User: Which surface of DNA phosphorothioation-associated protein 4, from Gammaproteobacteria, does this 74-residue minibinder cover?

Target: MGSLDGKRVRRPVEYDDLLNSLVREEKIFSTLKNALVFAASVGYKKQIKLEFKESSEPIKLPVFDRDQDIPFMYALALAETDDIKMMREDQFDQVIQIFEEYAHGGLSFIKSVYDPASSVQSLEQLVSEYNNSSDEVSDIFNELFG

Starting binder: FSVRKLIKEFDEAVDKGDDEKMKEVFERFKEEVKKEVGEENIPKGISLKNVFFNPKIALFSEDAVSYTFYNAIK

Here is the predicted structure of the unmutated complex.
């Protein structure tokens, strides 16, 4: 990761209150990074990708250097662009930007369904649309290549 | 070459239980990265395995939203 140490991940200031509710007040997510990764997955599945101009305190990229979150950013960029060249180090600013914009789109959708009075339940309702089978693919890969 | 098509081939191989096809598809992904990118141009420490088989994204599972939620909460 050393070659990427100076990189940062922005977040839209418009959603600071939502993120504070999700992470600090209701403690649904243990970290801001986890909330943003969830938001990016929502944005991608809903196909909502939003630019933003105003950002709050950025997150240093090494914060994402666990839980396979850097590989997630690459996988998202490949899915978005269908371009293997996104794997190049000189393209990583665009990889980050794609993540930031899908996280922004996801936050906009989460805001529309999130109810802090029923915090976890409102998000579980959103999540209930989706199958939880991704552990099986990871297990298959580890069995075959591990 | 299409990353999306390659992932679709992998998903079909998973559905059929075709272990040799799964391995072949991942080798083709690695060969394409080597060919079009060059290993020297990828940030150090990035696992192609973890990019290709990322459990948090729709490339391999409709479950990315569920996965990122349940693995991230309390």

Advisor: It covers a broad, largely helical surface. Binder helices 1 to 3 lie across the target's stretch from Asp67 to Glu89, helices 2 and 3 reach its C-terminal Phe145, and helix 4 rests against its Phe29, Phe38 and Val127. All structures and binding effects here are computed, not measured.

User: Take the starting binder as the baseline. Its loop residue Glu62 grazes the target's Lys45, Tyr130 and Asn131. Is Glu62Val predicted to strengthen or weaken the complex?

Advisor: Weaken it. Valine packs against the target's Ser134 and Val137, while the binder's Asp63 loses a hydrogen bond to Ser133. The new packing may not repay the removal of an acid near the positive Lys45.

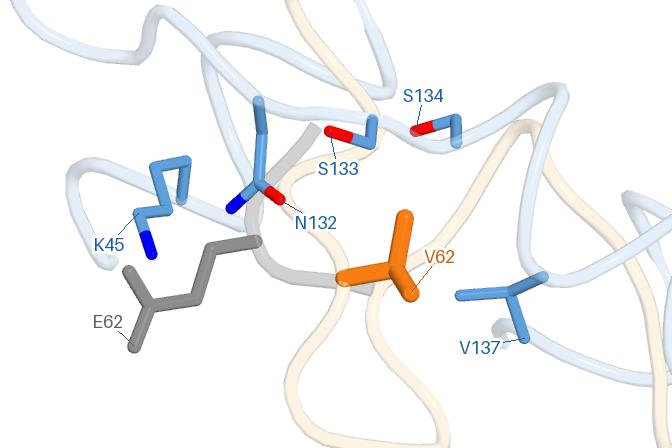
Glu62Val near the target's Lys45, Ser134 and Val137, with the old side chain gray, the new one orange and target residues blue. Only one of the repeated predictions is pictured each time, with dashes for its possible hydrogen bonds; the text follows the consensus of the predictions, so the two can differ.

User: Ala64, in helix 4, has only marginal contact with the target's Ser41. What happens to predicted binding with Ala64Asp?

Advisor: It stays roughly unchanged. Aspartate forms a salt bridge with the target's Lys45, but the cost of drawing both charges away from water may cancel the gain.

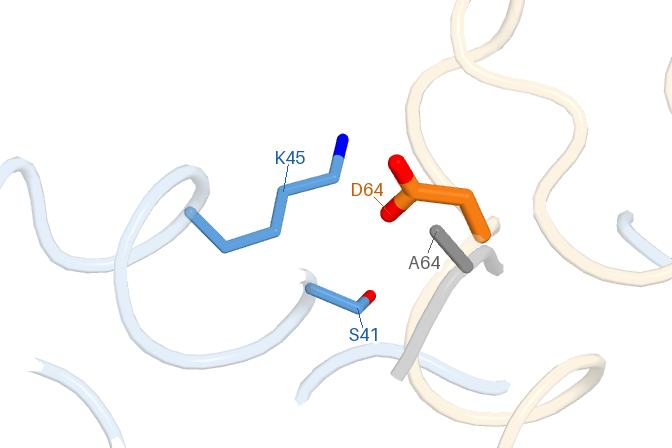
Ala64Asp with the target's Ser41 and Lys45.

User: Asn54, in helix 3, hydrogen-bonds to the backbone of the target's Gln68. How would Asn54Gln change the modelled interaction?

Advisor: It likely wouldn't change it. The longer amide loses that bond and only brushes the target's Gln68 and Phe141, suggesting the bond contributes little.

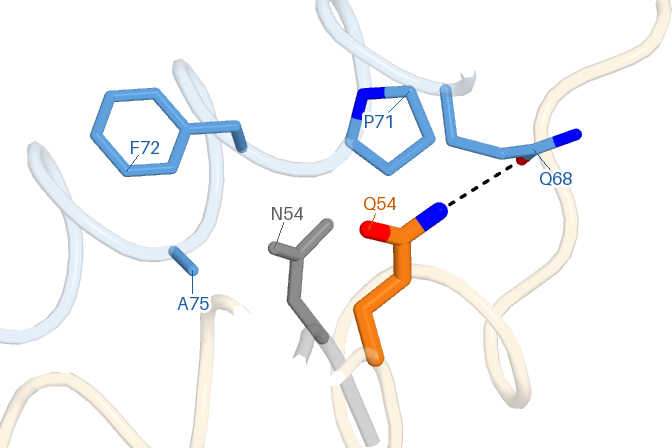
Asn54Gln beside the target's Gln68, Pro71 and Phe72.

User: Lys56, also in helix 3, makes a salt bridge with the target's Asp69, hydrogen-bonds to the Asp67 backbone and leans on Phe72. Tell me what Lys56Tyr does to predicted affinity.

Advisor: Raises it, so this design becomes the baseline. Tyrosine gives up those contacts and merely grazes the target's Val137. Elsewhere, the binder's Asn50 takes over the bond to Asp67, its Asn54 bonds to Gln68, and its Pro55 meets Ala75. The benefit may come from helix 3 settling differently, since the ring's own contact explains little.

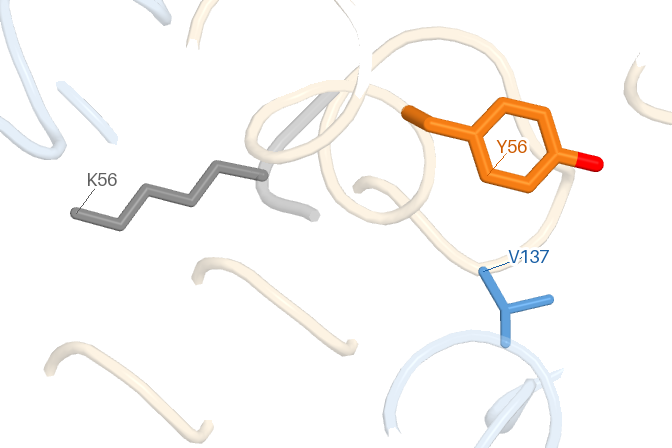
Lys56Tyr near the target's Val137, with the old binder laid onto the new pose.

User: Tyr70, in helix 4, now lightly touches the target's Glu124 and Val127. Indicate whether Tyr70Phe is expected to raise, lower or preserve binding.

Advisor: Preserve it. Phenylalanine still skims the target's Val127, so the hydroxyl appears dispensable.

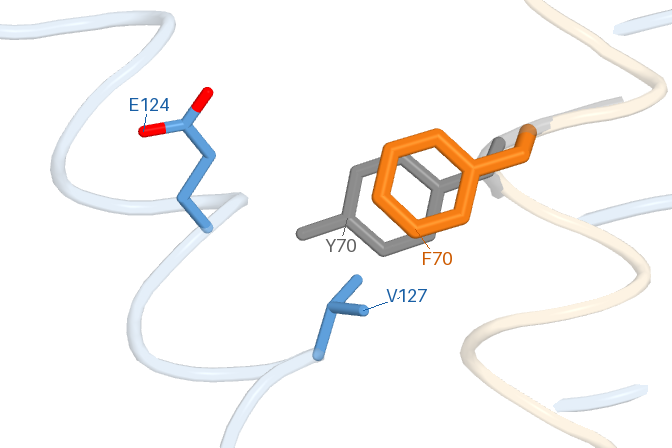
Tyr70Phe with the target's Glu124 and Val127.

User: Asp63, in the loop before helix 4, hydrogen-bonds to the target's backbone from Asn132 to Ser134. Does Asp63Trp give better predicted affinity than the baseline has?

Advisor: No, about equal affinity. Tryptophan loses those bonds and lies against the target's Asn132 and Val137. Burying a broad ring may roughly compensate for the polar contacts.

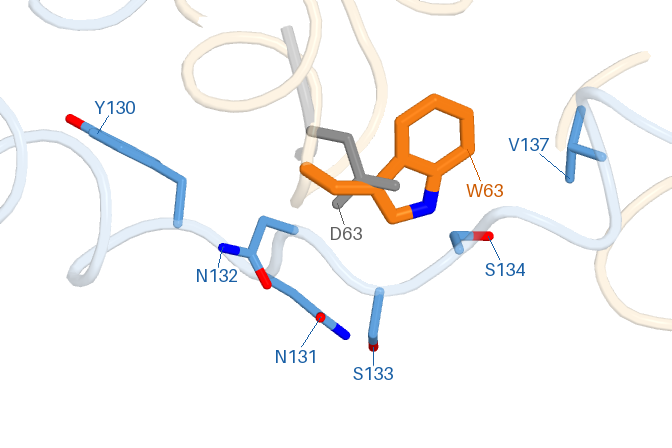
Asp63Trp beside the target's Asn132, Ser133, Ser134 and Val137.

User: Lys23, in helix 2, just reaches the target's Leu144 and Phe145. Does Lys23Ile strengthen or weaken the modelled complex?

Advisor: It does neither. Isoleucine settles against the target's Phe145, but this spot is probably too peripheral for the extra nonpolar contact to matter.

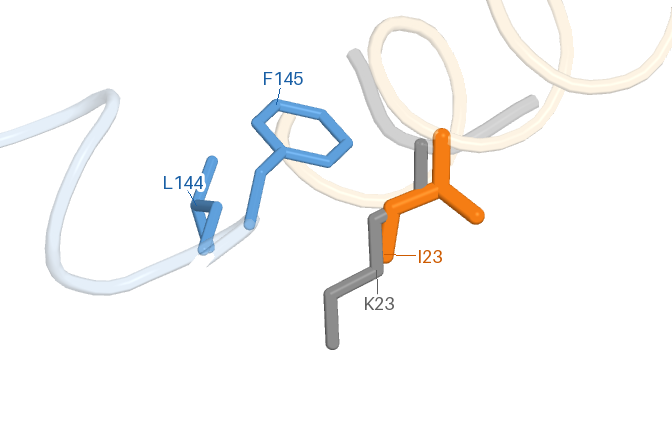
Lys23Ile with the target's Leu144 and Phe145.

User: Val37, in helix 2, nestles against the target's Ile84, Met87 and Arg88. What is expected to happen to binding if we go with Val37Phe?

Advisor: Binding is predicted to get weaker. The ring keeps the target's Met87 and Arg88 but loses Ile84, as do the binder's Val3 and Glu32. The binder's Glu36 also switches its salt bridge from Lys85 to Arg88. Phenylalanine seems too bulky here, disturbing the packing around it.

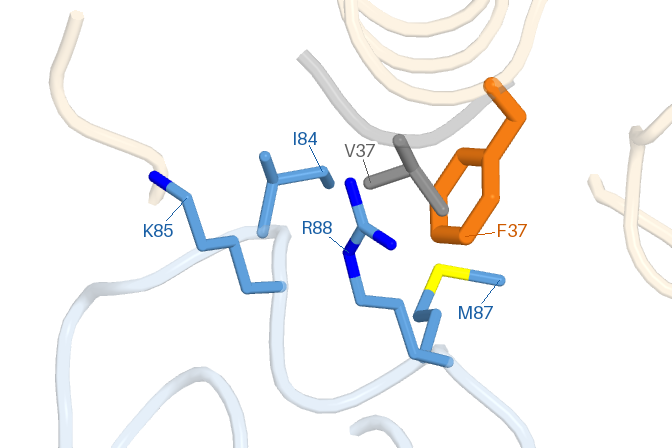
Val37Phe among the target's Ile84, Lys85, Met87 and Arg88.

User: Phe53, in helix 3, rests on the target's Phe141 and Phe145. How would Phe53Leu change the predicted interaction?

Advisor: It would strengthen it, and the baseline now carries Phe53Leu along with Lys56Tyr. Leucine contacts the same target rings, and the binder's Asp63 regains a hydrogen bond to Ser133. A slimmer, nonaromatic side chain may fit more easily beside those rings, though the contacts alone don't settle the cause.

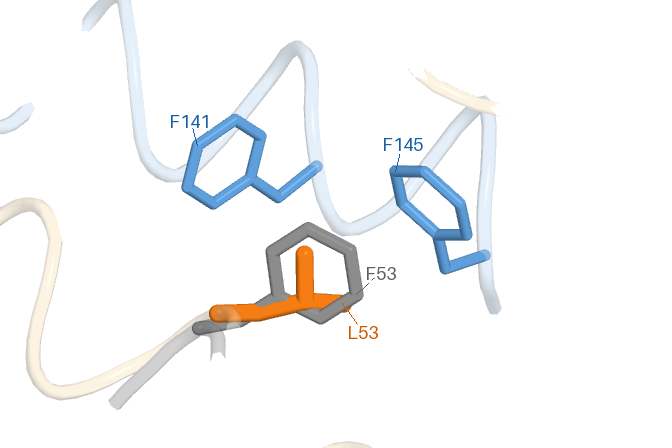
Phe53Leu against the target's Phe141 and Phe145.

User: Phe69, in helix 4, sits among the target's Phe29, Phe38, Leu123, Glu124 and Val127. What does Phe69Ile do to computed affinity?

Advisor: Lowers it. Isoleucine retains only Phe38 and Val127 from that group. Being shorter and branched close to the backbone, it probably cannot fill the largely hydrophobic pocket that the ring spans.

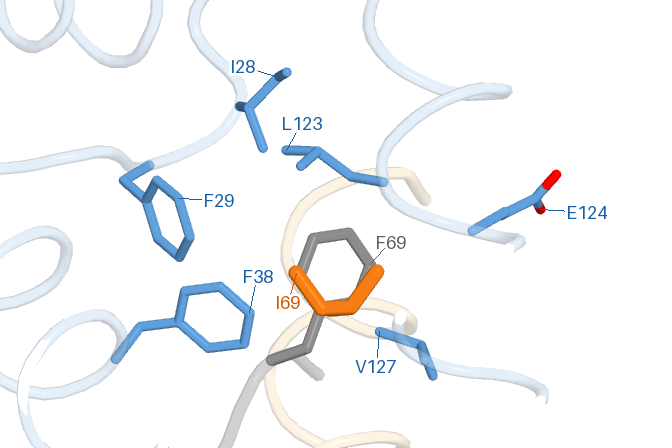
Phe69Ile with the target's Phe29, Phe38, Leu123, Glu124 and Val127.

User: In the current baseline, Lys23 lies against the target's Leu144 and Phe145. Is Lys23Val predicted to raise, lower or preserve binding?

Advisor: Preserve it. Valine touches only the target's Phe145, much as isoleucine does, which suggests that neither lysine's length nor its charge is needed.

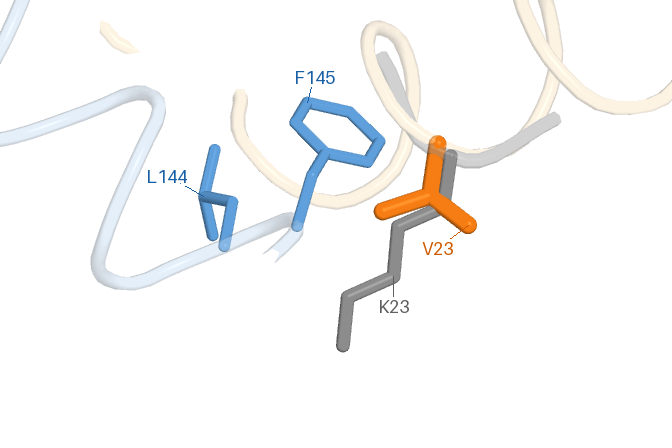
Lys23Val beside the target's Leu144 and Phe145.

User: Val14, in helix 1, contacts the target's Phe141. Does Val14Ile beat the baseline's predicted affinity?

Advisor: No, the two come out about equal. Isoleucine meets the same ring, and its extra carbon finds no new partner on the target.

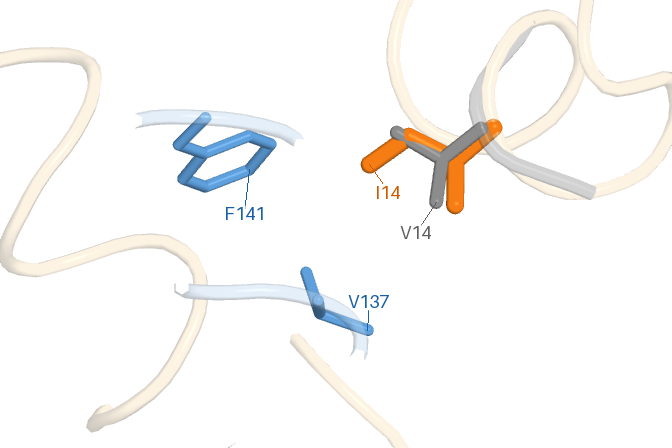
Val14Ile near the target's Val137 and Phe141.

User: Pro55, in helix 3, sits against the target's Ala75. Should we expect Pro55Leu to strengthen or weaken the complex?

Advisor: The prediction is that it strengthens it, so Pro55Leu joins the baseline. Leucine keeps the target's Ala75 and extends to Leu78 and Ala79. Nearby, the binder's Leu48, Phe52 and Asn54 pick up Met87, Phe141 and Phe72, respectively, although some other packing is lost. Leucine likely covers this nonpolar patch more fully, and it also supplies the backbone NH that proline lacks, which may help the helix.

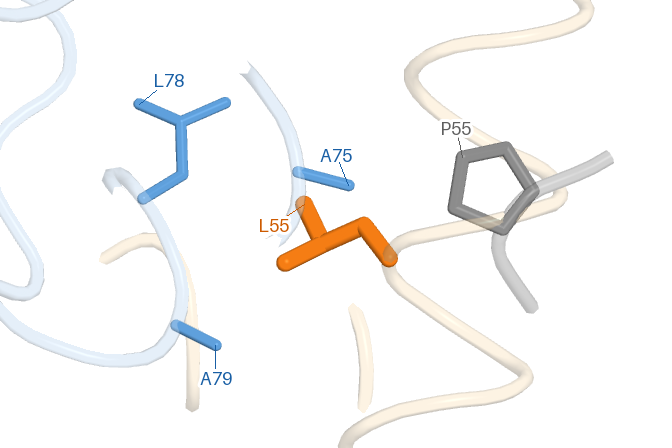
Pro55Leu with the target's Ala75, Leu78 and Ala79, with the old binder laid onto the new pose.

User: Tyr67, in helix 4, leans on the target's Ser134. What happens to modelled binding with Tyr67Lys?

Advisor: Nothing really. Lysine only grazes the target's Asp135 and Ser138, forming no salt bridge. This polar edge seems to need neither the ring nor a positive charge.

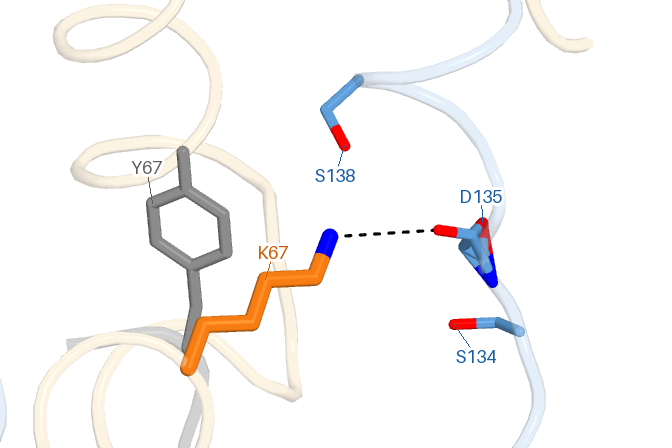
Tyr67Lys near the target's Ser134, Asp135 and Ser138.

User: Leu53 now packs against the target's Phe141. How would Leu53Lys change the computed interaction?

Advisor: It would likely leave it as it is. Lysine keeps the target's Phe141 and hydrogen-bonds to Ser138. Its carbon chain may stand in for leucine while its amine finds a polar partner, consistent with a slim, nonaromatic residue suiting this position.

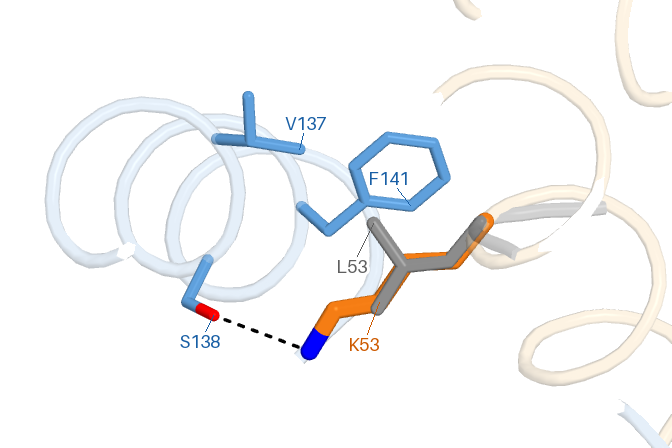
Leu53Lys with the target's Val137, Ser138 and Phe141.

User: Lys23 is back to faint contact with the target's Leu144 and Phe145. Tell me what Lys23His does to predicted affinity.

Advisor: Leaves it unchanged. Histidine rests on the target's Leu144 and hydrogen-bonds to its backbone. With lysine, isoleucine, valine and histidine all faring alike, the position appears tolerant.

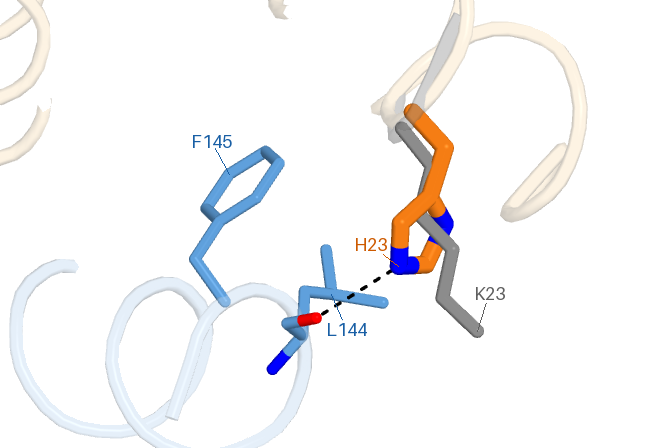
Lys23His next to the target's Leu144 and Phe145.

User: Ser66, in helix 4, hydrogen-bonds to the backbone of the target's Asn131. Does Ser66Ala raise, lower or preserve predicted binding?

Advisor: Preserves it. Alanine loses the bond but stays against the target's Asn131. Water can probably satisfy that backbone group about as well as serine does.

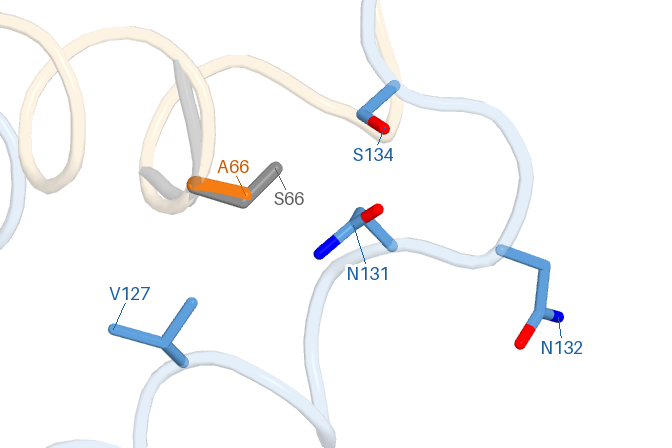
Ser66Ala near the target's Val127, Asn131 and Asn132.

User: Phe10, in helix 1, meets the target's Phe141 and Phe145. Does Phe10Met give better computed affinity than the baseline has?

Advisor: No, about the same. Methionine keeps the target's Phe141 and loses Phe145, while the binder's Met22 gains Ile140 and its Lys49 bonds to Asn142. Such adjustments may offset this and other lost packing.

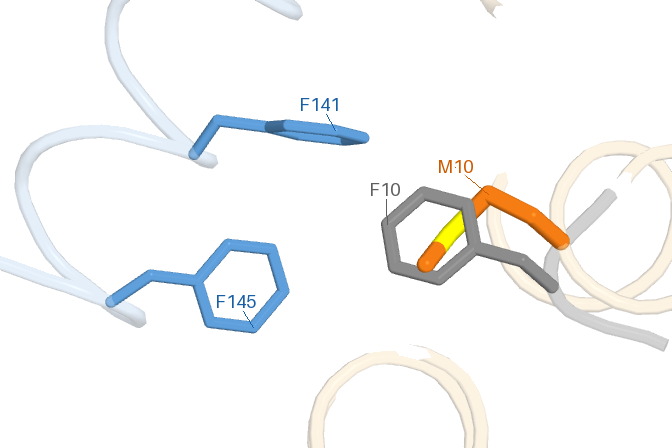
Phe10Met with the target's Phe141 and Phe145.

User: Which design comes out best overall?

Advisor: The one carrying Phe53Leu, Pro55Leu and Lys56Tyr, all in helix 3. It is predicted to bind far better than the starting binder, and its interface is modelled with confidence.

Final binder: FSVRKLIKEFDEAVDKGDDEKMKEVFERFKEEVKKEVGEENIPKGISLKNVFLNLYIALFSEDAVSYTFYNAIK

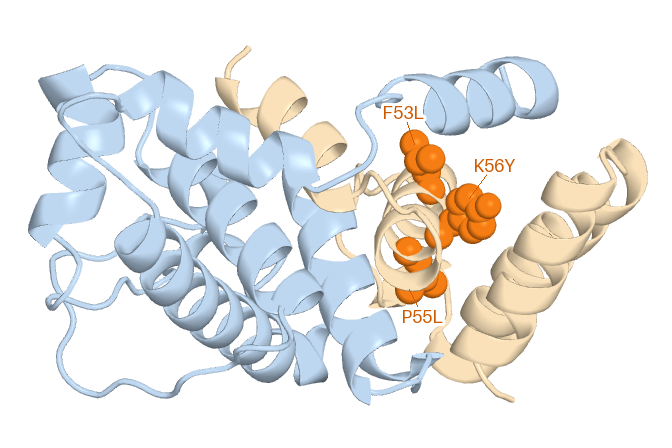
The whole final complex, with the target pale blue, the binder pale orange and the side chains that differ from the start as orange spheres.

User: So what does this target want from a binder?

Advisor: The predictions favor nonpolar side chains sized to each patch. In binder helix 3, they favor leucine at 55 over the target's Ala75, Leu78 and Ala79, and a slim residue such as leucine or lysine at 53 beside Phe141. Tyrosine is preferred to lysine at 56, possibly through its effect on the helix's position.

They also favor keeping the binder's Phe69 in the pocket formed by the target's Phe29, Phe38, Leu123 and Val127, a compact Val37 against Met87 and Arg88, and Glu62 in the loop near Lys45. The binder's Val51 and Val65 make extensive contacts too, but their importance is untested.

The substitutions to avoid, by these predictions, are a bulky ring at 37, a shorter branched residue at 69 and valine at 62. Binder positions 23, 54, 63, 64, 66, 67 and 70 tolerate the changes tried, and a new hydrogen bond or salt bridge at such sites brings no predicted gain by itself.